Client: A phenylalanine on a strand beside a helix stands out at this site on uS8, a protein of the bacterial small ribosomal subunit.

The target sequence is: MTDPIADFLTRIRNATTAQHRWVEIPASKLKARIALILKTKGYIKDFILVEDGKQGMLRLYLKYLSDGRLEFSQPHRGY

The starting nanobody is: DVQLVESGGGLVQPGGSLRLSCAASGDTSRIWSSGWYRQAPGKQRELVATIVIGDVKEYADSVKGRFTISRDNAKNTVYLQMNSLRPEDTAVYYCNARATISYYDQEEYWGQGTLVTVSS

A model of the two together, with the target as the first chain:
């Protein structure tokens, strides 16, 4: 059983371990909802839709603390 | 190029309702995000509601449950239904749209604003 939310969050976590400035994932309504929530709650800087001639890619710009630690890596109850 | 025109603002008593409209013209086919922002005198512009990729919607905490964003694709128009209005909702409301121009290039468009005044 694959949980697409868990997979999405894992991709973000792996990108933050590598200290990437952004992560790209194939666009979908579910992933756009997650990205919008993350932006609204302040866990990412922004996201955009990148045209690739198909369904598009969501590029999420990651947010780090001043010491280089990822804001998103802080523990939260629930997700 | 995209042009946005807001309408529907006005004076309303507390507890009342207004519906704002944002009509888009020009090359609207690449718009992927639309939203409403507001700016009260002396304050910074703040996000009110966003609609992206069809029906994916999110709201500022201060308006959740009272405001609803929606889209009519046939008319290229985005609406903001504002219910249970309060004096603190008084502001100029701006429509916003974001479009993908090319692979990584984005354009952001703003309307000129429509005034909403909530007062007795």
């Amino acid at each position: 059983m694959t949980d697409p939310i868990a997979d999405f969050l894992t991709r973000i976590r792996n990108a933050t371990t590598a200290q990437h400035r952004w992560v790209e994932i194939p666009a979908s309504k579910l992933k756009a909802r997650i990205a919008l929530i993350l932006k609204t709650k302040g866990y990412i800087k922004d996201f955009i839709l990148v045209e690739d001639g198909k369904q598009g890619m969501l590029r999420l710009y990651l947010k780090y603390l001043s010491d280089g630690r990822l804001e998103f890596s802080q523990p939260h109850r629930g997700y | 190029d995209v042009q946005l025109v807001e309408s529907g603002g006005g004076l309303v008593q507390p507890g009342g309702s207004l519906r704002l409209s944002c009509a888009a013209s020009g090359d609207t086919s690449r718009i992927w995000s639309s939203g409403w922002y507001r700016q009260a005198p002396g304050k910074q512009r703040e996000l009110v509601a966003t609609i992206v990729i069809g029906d994916v919607k999110e709201y500022a905490d201060s308006v959740k449950g009272r405001f609803t964003i929606s889209r009519d694709n046939a008319k290229n128009t985005v609406y903001l239904q504002m219910n249970s209005l309060r004096p603190e909702d008084t502001a100029v409301y701006y429509c916003n749209a974001r479009a993908t121009i090319s692979y990584y290039d984005q354009e952001e468009y703003w309307g000129q604003g429509t005034l909403v005044t909530v007062s007795s």

Consultant: That is target Phe47. Numbering runs sequentially along each chain, without an antibody scheme. All structures and binding changes here are computed predictions rather than measurements. Each variant is built on and compared with the baseline, the best design so far.

Client: Imagine the starting binder with only I53N in CDR2 and Y103I in CDR3. How does its affinity compare?

Consultant: Its predicted affinity is lower. Position 53 turns polar and position 103 loses its aromatic ring, but neither design has a reliable placement on the target, so contacts cannot explain the drop.

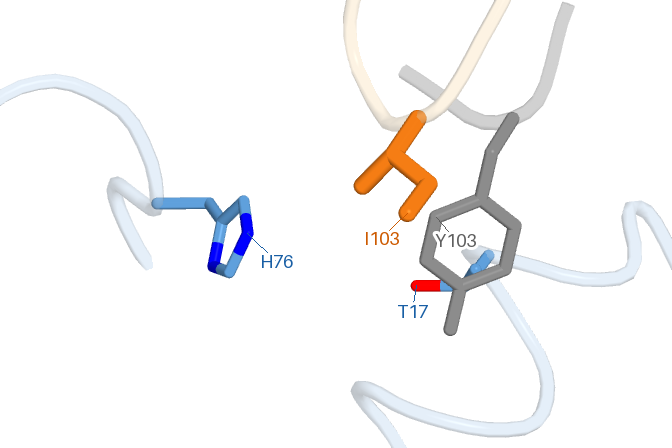
Y103I near target Thr17 and His76, with the old binder laid onto the new pose, the old side chain gray, the new one orange and target residues blue. Here and below, any dashes link polar atoms that lie close in one sampled model; only those that persist from model to model count as bonds in the text.

Client: How do you rate T100E, in CDR3?

Consultant: Most likely harmful to predicted binding. A small neutral side chain becomes longer and acidic, but the pose stays uncertain and the cause is unclear.

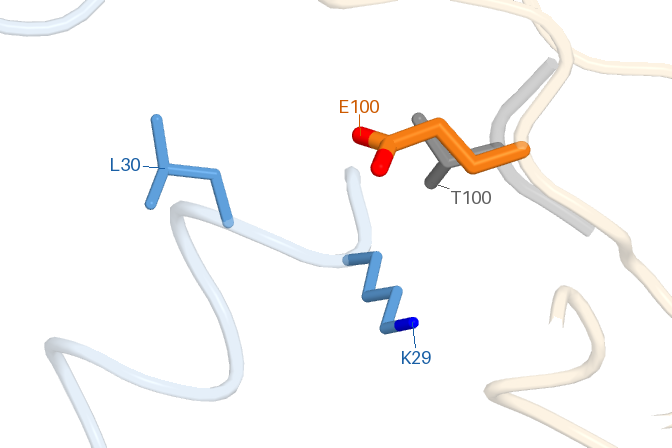
T100E near target Lys29 and Leu30, with the old binder laid onto the new pose.

Client: Do R30I in CDR1 and R98E in CDR3 make the binder less effective?

Consultant: Yes, less effective in the prediction. One positive charge is removed and another reversed, with no trustworthy pose to show which matters. The starting design remains the baseline.

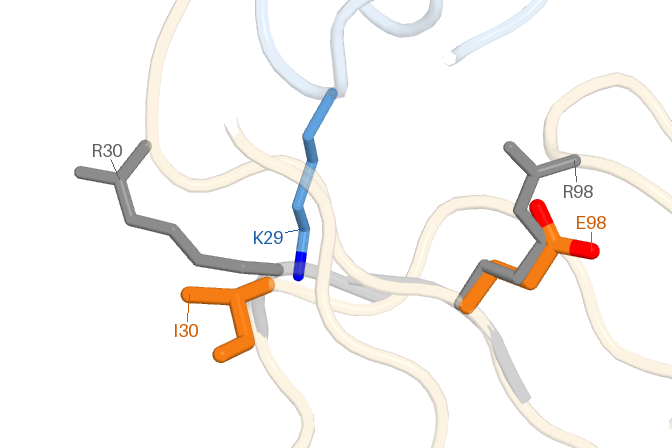
R30I and R98E with target Lys29, the old binder laid onto the new pose.

Client: Can the variant with V52I in CDR2 and Y103R out-bind the baseline?

Consultant: Yes, it is predicted to, and a credible pose emerges. Binder Ile52, one carbon larger than valine, rests against target Ala32 and Phe47, a nonpolar patch spanning helix and strand. Binder Arg103 lies against target Val50 and forms a hydrogen bond with Glu51, backbone to backbone. Either replacement could be responsible, and both carry forward.

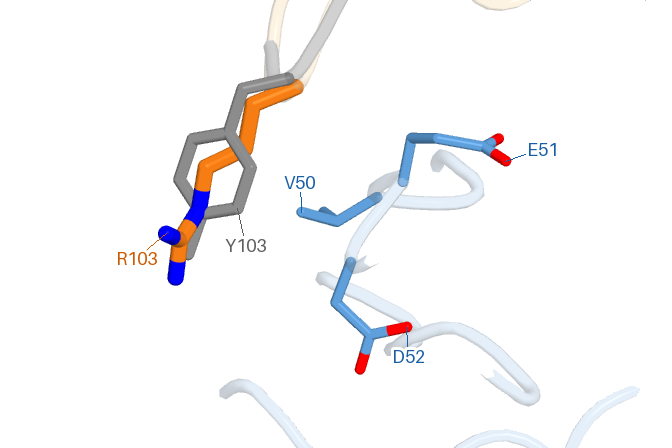
Y103R with target Val50, Glu51 and Asp52.

Client: Do G54F in CDR2 and D105R in CDR3 raise, lower or preserve binding?

Consultant: They raise predicted binding. Binder Gly54 only grazes target Lys29, whereas Phe54 spreads across Ala27, Ser28, Lys29 and Ala32, where a loop enters the helix. Position 105 has no consistent target contact before or after.

Some contacts go: binder Val56 leaves target Lys29, binder Glu58 leaves target Ile37, and binder Asp61 loses its salt bridge to target Lys41. The surface covered by the ring plausibly outweighs these, though the charge reversal may contribute. Both replacements join the baseline.

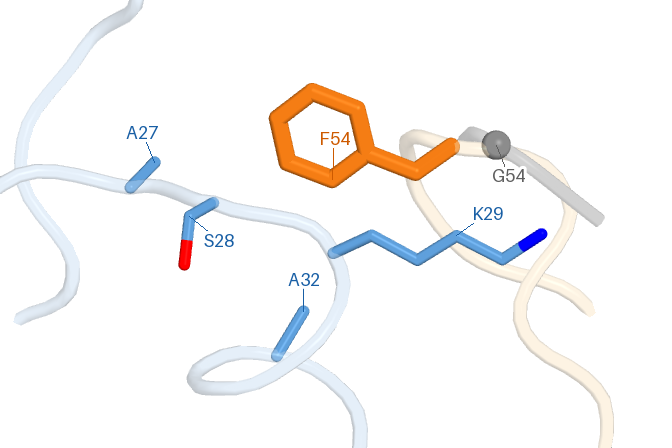
G54F with target Ala27, Ser28, Lys29 and Ala32.

Client: Suppose the only difference from this baseline is I53L. How does affinity compare?

Consultant: Predicted affinity is roughly unchanged. Binder Ile53 contacts target Leu49, while leucine reaches Ala32 and Leu58 instead. Binder Val56 and Tyr104 also pick up target Lys29 and Val50, respectively. It looks like an even trade of nonpolar contacts, and Ile53 stays.

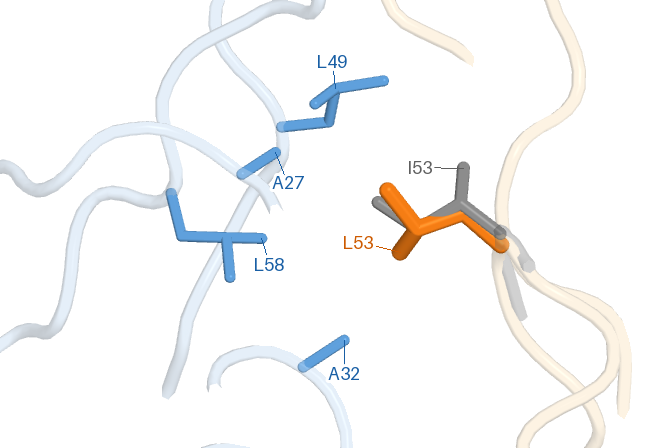
I53L with target Ala27, Ala32, Leu49 and Leu58.

Client: What is your rating of V56D with K57D, both in CDR2?

Consultant: Most likely very harmful to predicted binding. In the baseline, binder Val56 sits against target Ala32 and Arg33, and the backbone of binder Lys57 hydrogen-bonds to that arginine. The variant has no dependable pose. Acids might seem suited to this basic helix, but burying a charge in place of valine is probably costly. Neither replacement is isolated, and neither is kept.

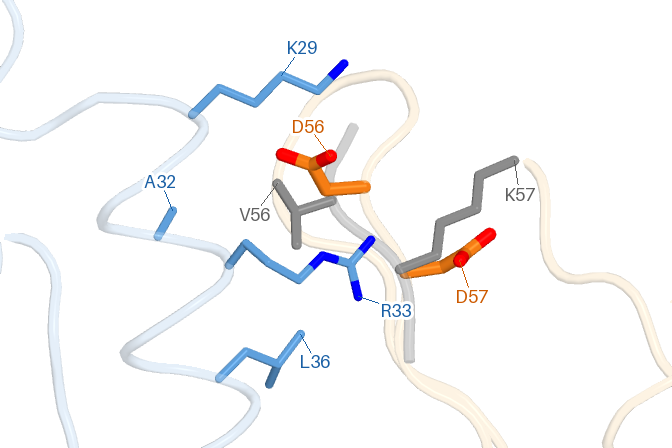
V56D and K57D laid onto the earlier design's pose, with target Lys29, Ala32, Arg33 and Leu36.

Client: Is the binder less effective with F54L and T100F?

Consultant: Yes, it is predicted to be far less effective, and its placement becomes uncertain. Leucine lacks the flat ring that binder Phe54 lays over the start of the helix. Binder Thr100 hydrogen-bonds to the backbone of target Leu49, which a phenylalanine side chain cannot do. Either loss, or the bulk at 100, could matter, and the baseline stands.

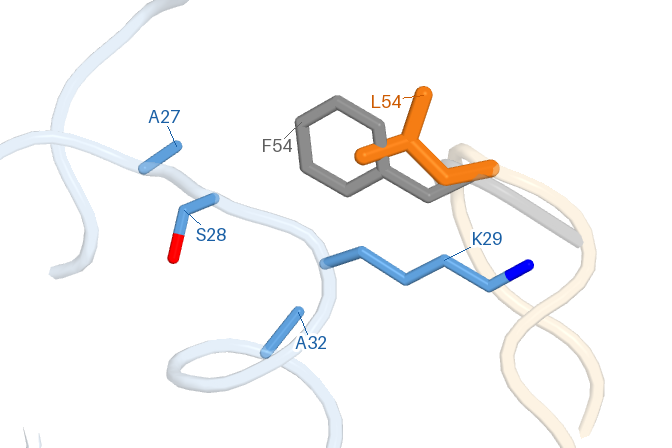
F54L with target Ala27, Ser28, Lys29 and Ala32.

Client: Can the R103L variant beat the baseline?

Consultant: No, the prediction is a tie. Binder Arg103 leans on target Val50, while leucine only brushes Val50 and Glu51. Elsewhere, binder Glu58 loses a salt bridge to target Arg33, and binder Asp61 regains one to target Lys41, though binder Lys64 brings a like charge nearby. The arginine side chain seems dispensable, but it stays.

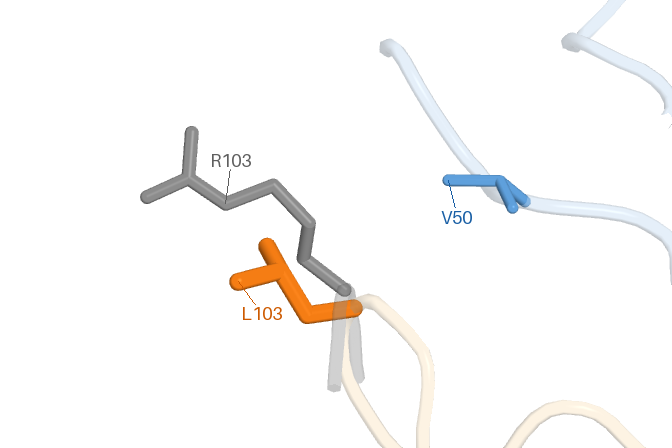
R103L with target Val50.

Client: Does W32R in CDR1, together with I53A, raise, lower or preserve binding?

Consultant: It sharply lowers predicted binding. Binder Trp32 covers target Phe47, Ile48 and Leu49, and binder Ile53 also meets Leu49. With a charged side chain at 32 and just a methyl at 53, no reliable pose remains. This hydrophobic strand probably needs nonpolar cover, though the two effects cannot be separated. Both replacements are dropped.

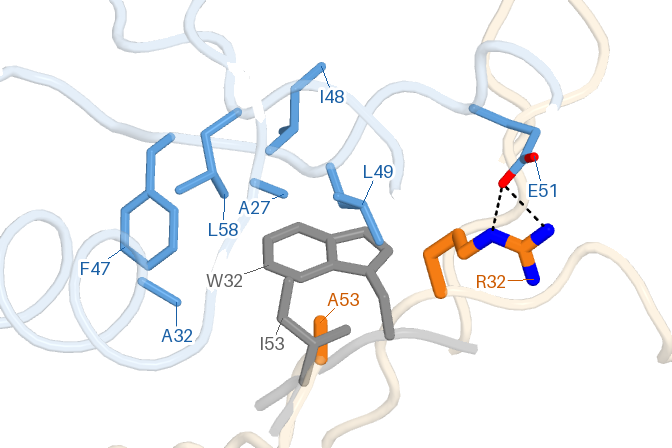
W32R and I53A with target residues including Phe47, Ile48, Leu49 and Leu58.

Client: Picture the baseline with T100R alone. Where does its affinity stand?

Consultant: At a comparable predicted level. Binder Thr100's hydrogen bond to the target Leu49 backbone gives way to arginine's contact with Leu49 and a salt bridge to Glu51. Binder Tyr104 also reaches target Val50. Gains and losses appear to cancel, and Thr100 remains.

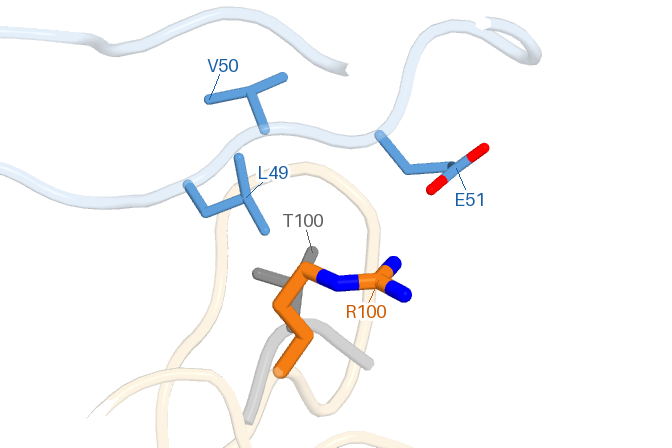
T100R with target Leu49, Val50 and Glu51.

Client: How does S102K, in CDR3, rate?

Consultant: Most likely beneficial to predicted binding. Binder Ser102 has no lasting target contact, and lysine only skims target Glu51. Its neighbours change more: binder Arg103 regains the backbone-to-backbone hydrogen bond with Glu51, and binder Tyr104 settles against target Val50. A positive charge near the acidic Glu51 may help seat the loop along the strand. Lys102 enters the baseline.

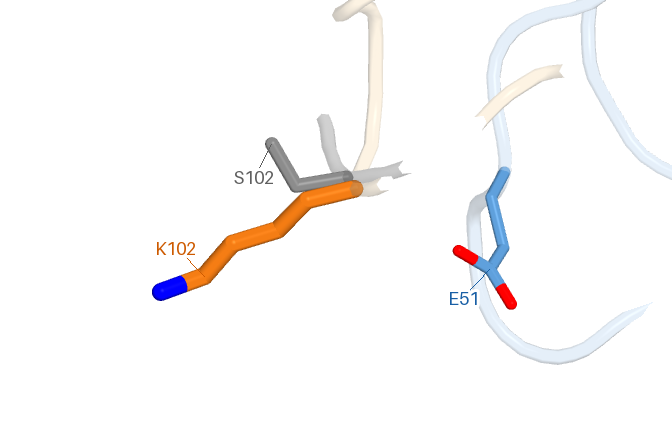
S102K with target Glu51.

Client: Do V56L and Y104R leave the binder less effective?

Consultant: Yes, predicted binding is weaker. Binder Leu56 keeps valine's contacts with target Ala32 and Arg33 and adds Lys29. Binder Tyr104 rests on target Val50 and Arg59, whereas arginine finds no stable partner, perhaps repelled by Arg59.

Binder Thr100 and Ile101 gain contacts along the strand, but binder Thr50, Ile52 and Phe54 lose target Leu36, Ala32 and Ala27, respectively. Either the missing ring or a displaced CDR2 could explain the result. The baseline is unchanged.

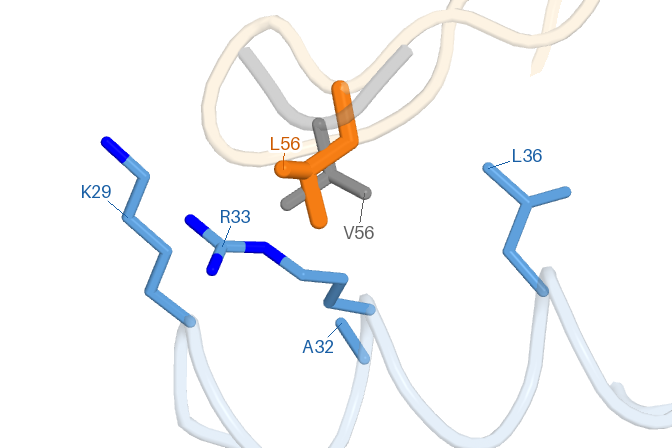
V56L with target Lys29, Ala32, Arg33 and Leu36.

Client: Can a variant with E58D in CDR2 and I101V in CDR3 bind better than the baseline?

Consultant: No, they are predicted to tie. Binder Glu58 lies against target Leu36 and Thr40, and the shorter aspartate keeps Leu36 while hydrogen-bonding to Thr40. Binder Ile101 hardly reaches target Glu51, so little seems lost when valine makes no regular contact. Neither replacement carries forward.

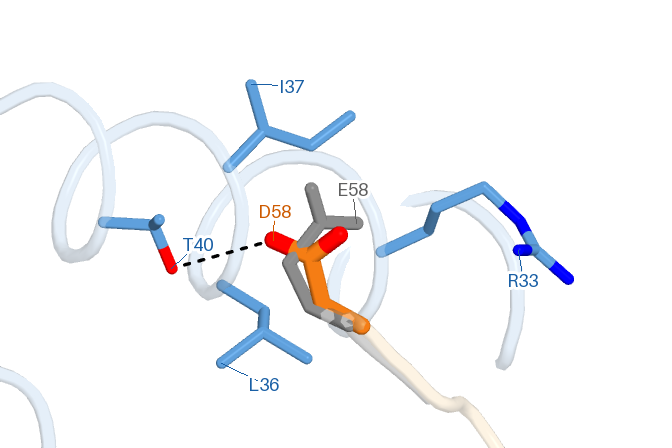
E58D with target Arg33, Leu36, Ile37 and Thr40.

Client: Does I52W raise, lower or preserve binding?

Consultant: It greatly lowers predicted binding. Binder Ile52 fits among target Ala32, Leu36 and Phe47. Tryptophan keeps the latter two but loses Ala32, while binder Thr50 leaves target Leu36 and binder Glu58 leaves target Thr40. The large ring probably props CDR2 away from the helix, so Ile52 stays.

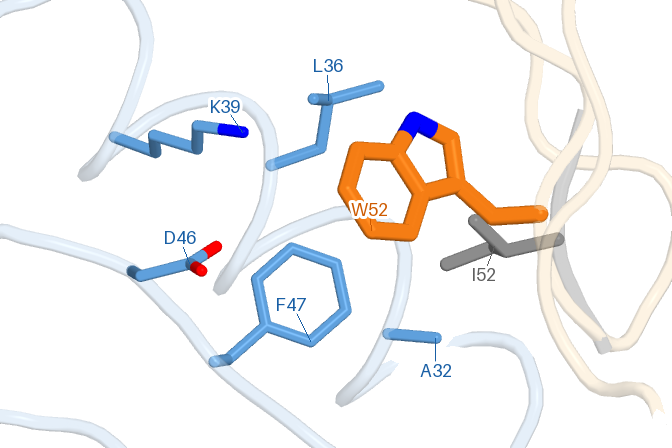
I52W with target Ala32, Leu36, Lys39, Asp46 and Phe47.

Client: Imagine I52F and I53F together. How does affinity compare with the baseline?

Consultant: Predicted affinity is far lower. Like tryptophan, binder Phe52 holds target Leu36 and Phe47 but loses Ala32. Binder Phe53 keeps target Leu49 and adds Ala32 and Leu58. Binder Thr50 and Glu58 lose the same helix contacts as before, and binder Val56 leaves target Ala32. The resemblance suggests crowding at 52, though Phe53 may share the blame. Neither is kept.

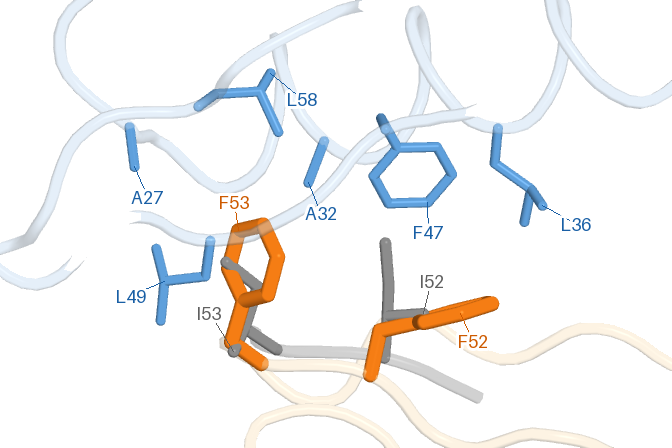
I52F and I53F with target residues including Ala32, Leu36, Phe47, Leu49 and Leu58.

Client: How do you rate F54R with V56T?

Consultant: Most likely very harmful to predicted binding. Binder Phe54 covers target Ala27, Ser28 and Lys29, but arginine has no persistent contact. Binder Thr56, more polar than valine, keeps target Arg33 and loses Ala32. Binder Asp55 gains a salt bridge to target Lys29, yet binder Glu58 leaves target Thr40, and binder Arg103 loses its backbone pairing with target Glu51. The new charge pair apparently cannot make up for these losses, and the baseline holds.

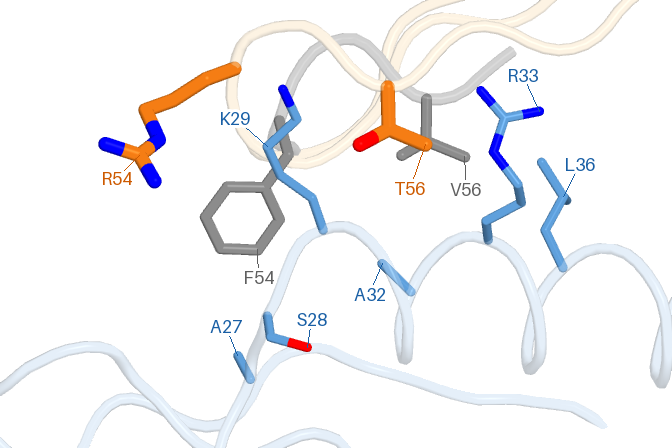
F54R and V56T with target residues including Ala27, Ser28, Lys29, Ala32 and Arg33.

Client: Which design is best overall?

Consultant: The one carrying V52I, G54F, S102K, Y103R and D105R. It is predicted to bind far better than the start, with moderate confidence in its interface.

Its sequence is: DVQLVESGGGLVQPGGSLRLSCAASGDTSRIWSSGWYRQAPGKQRELVATIIIFDVKEYADSVKGRFTISRDNAKNTVYLQMNSLRPEDTAVYYCNARATIKRYRQEEYWGQGTLVTVSS

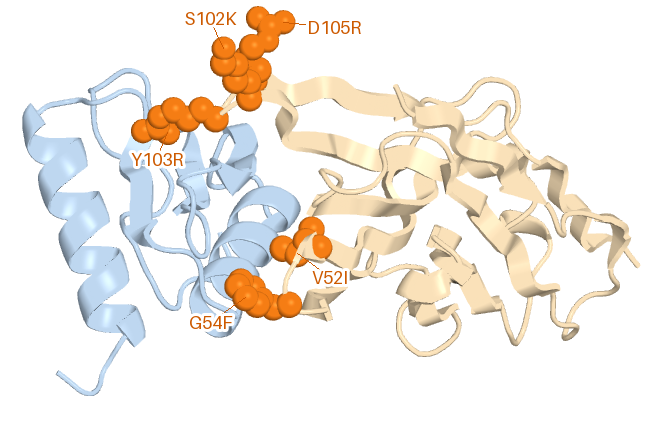
The whole final complex, with the target pale blue, the binder pale orange and side chains that differ from the start as orange spheres.

Client: So what does this target want from a binder?

Consultant: The predictions favor closely fitted nonpolar cover around target Phe47. On the binder, that means a broad aromatic at 32 over the strand, a medium aliphatic such as isoleucine at 52, and isoleucine or leucine at 53. Binder Phe54 and Val56 cover the start of the helix, while Thr50, Glu58 and the Lys57 backbone continue along it.

They also favor polar contacts along the strand. Binder Arg98 pairs with target Asp46, and binder Arg30 with target Glu51. Binder Thr100 and Gln106 hydrogen-bond to the target Leu49 backbone, and the backbone at binder 103 meets Glu51. Lysine at 102 appears to support this arrangement, with binder Tyr104 over target Val50 and Arg59. Binder positions 58, 100, 101 and 103 tolerate some replacements.

The predictions argue against aromatic bulk at 52. Less certainly, since these replacements come in pairs, they also argue against polar side chains at 56 and against giving up the rings at 32, 54 and 104.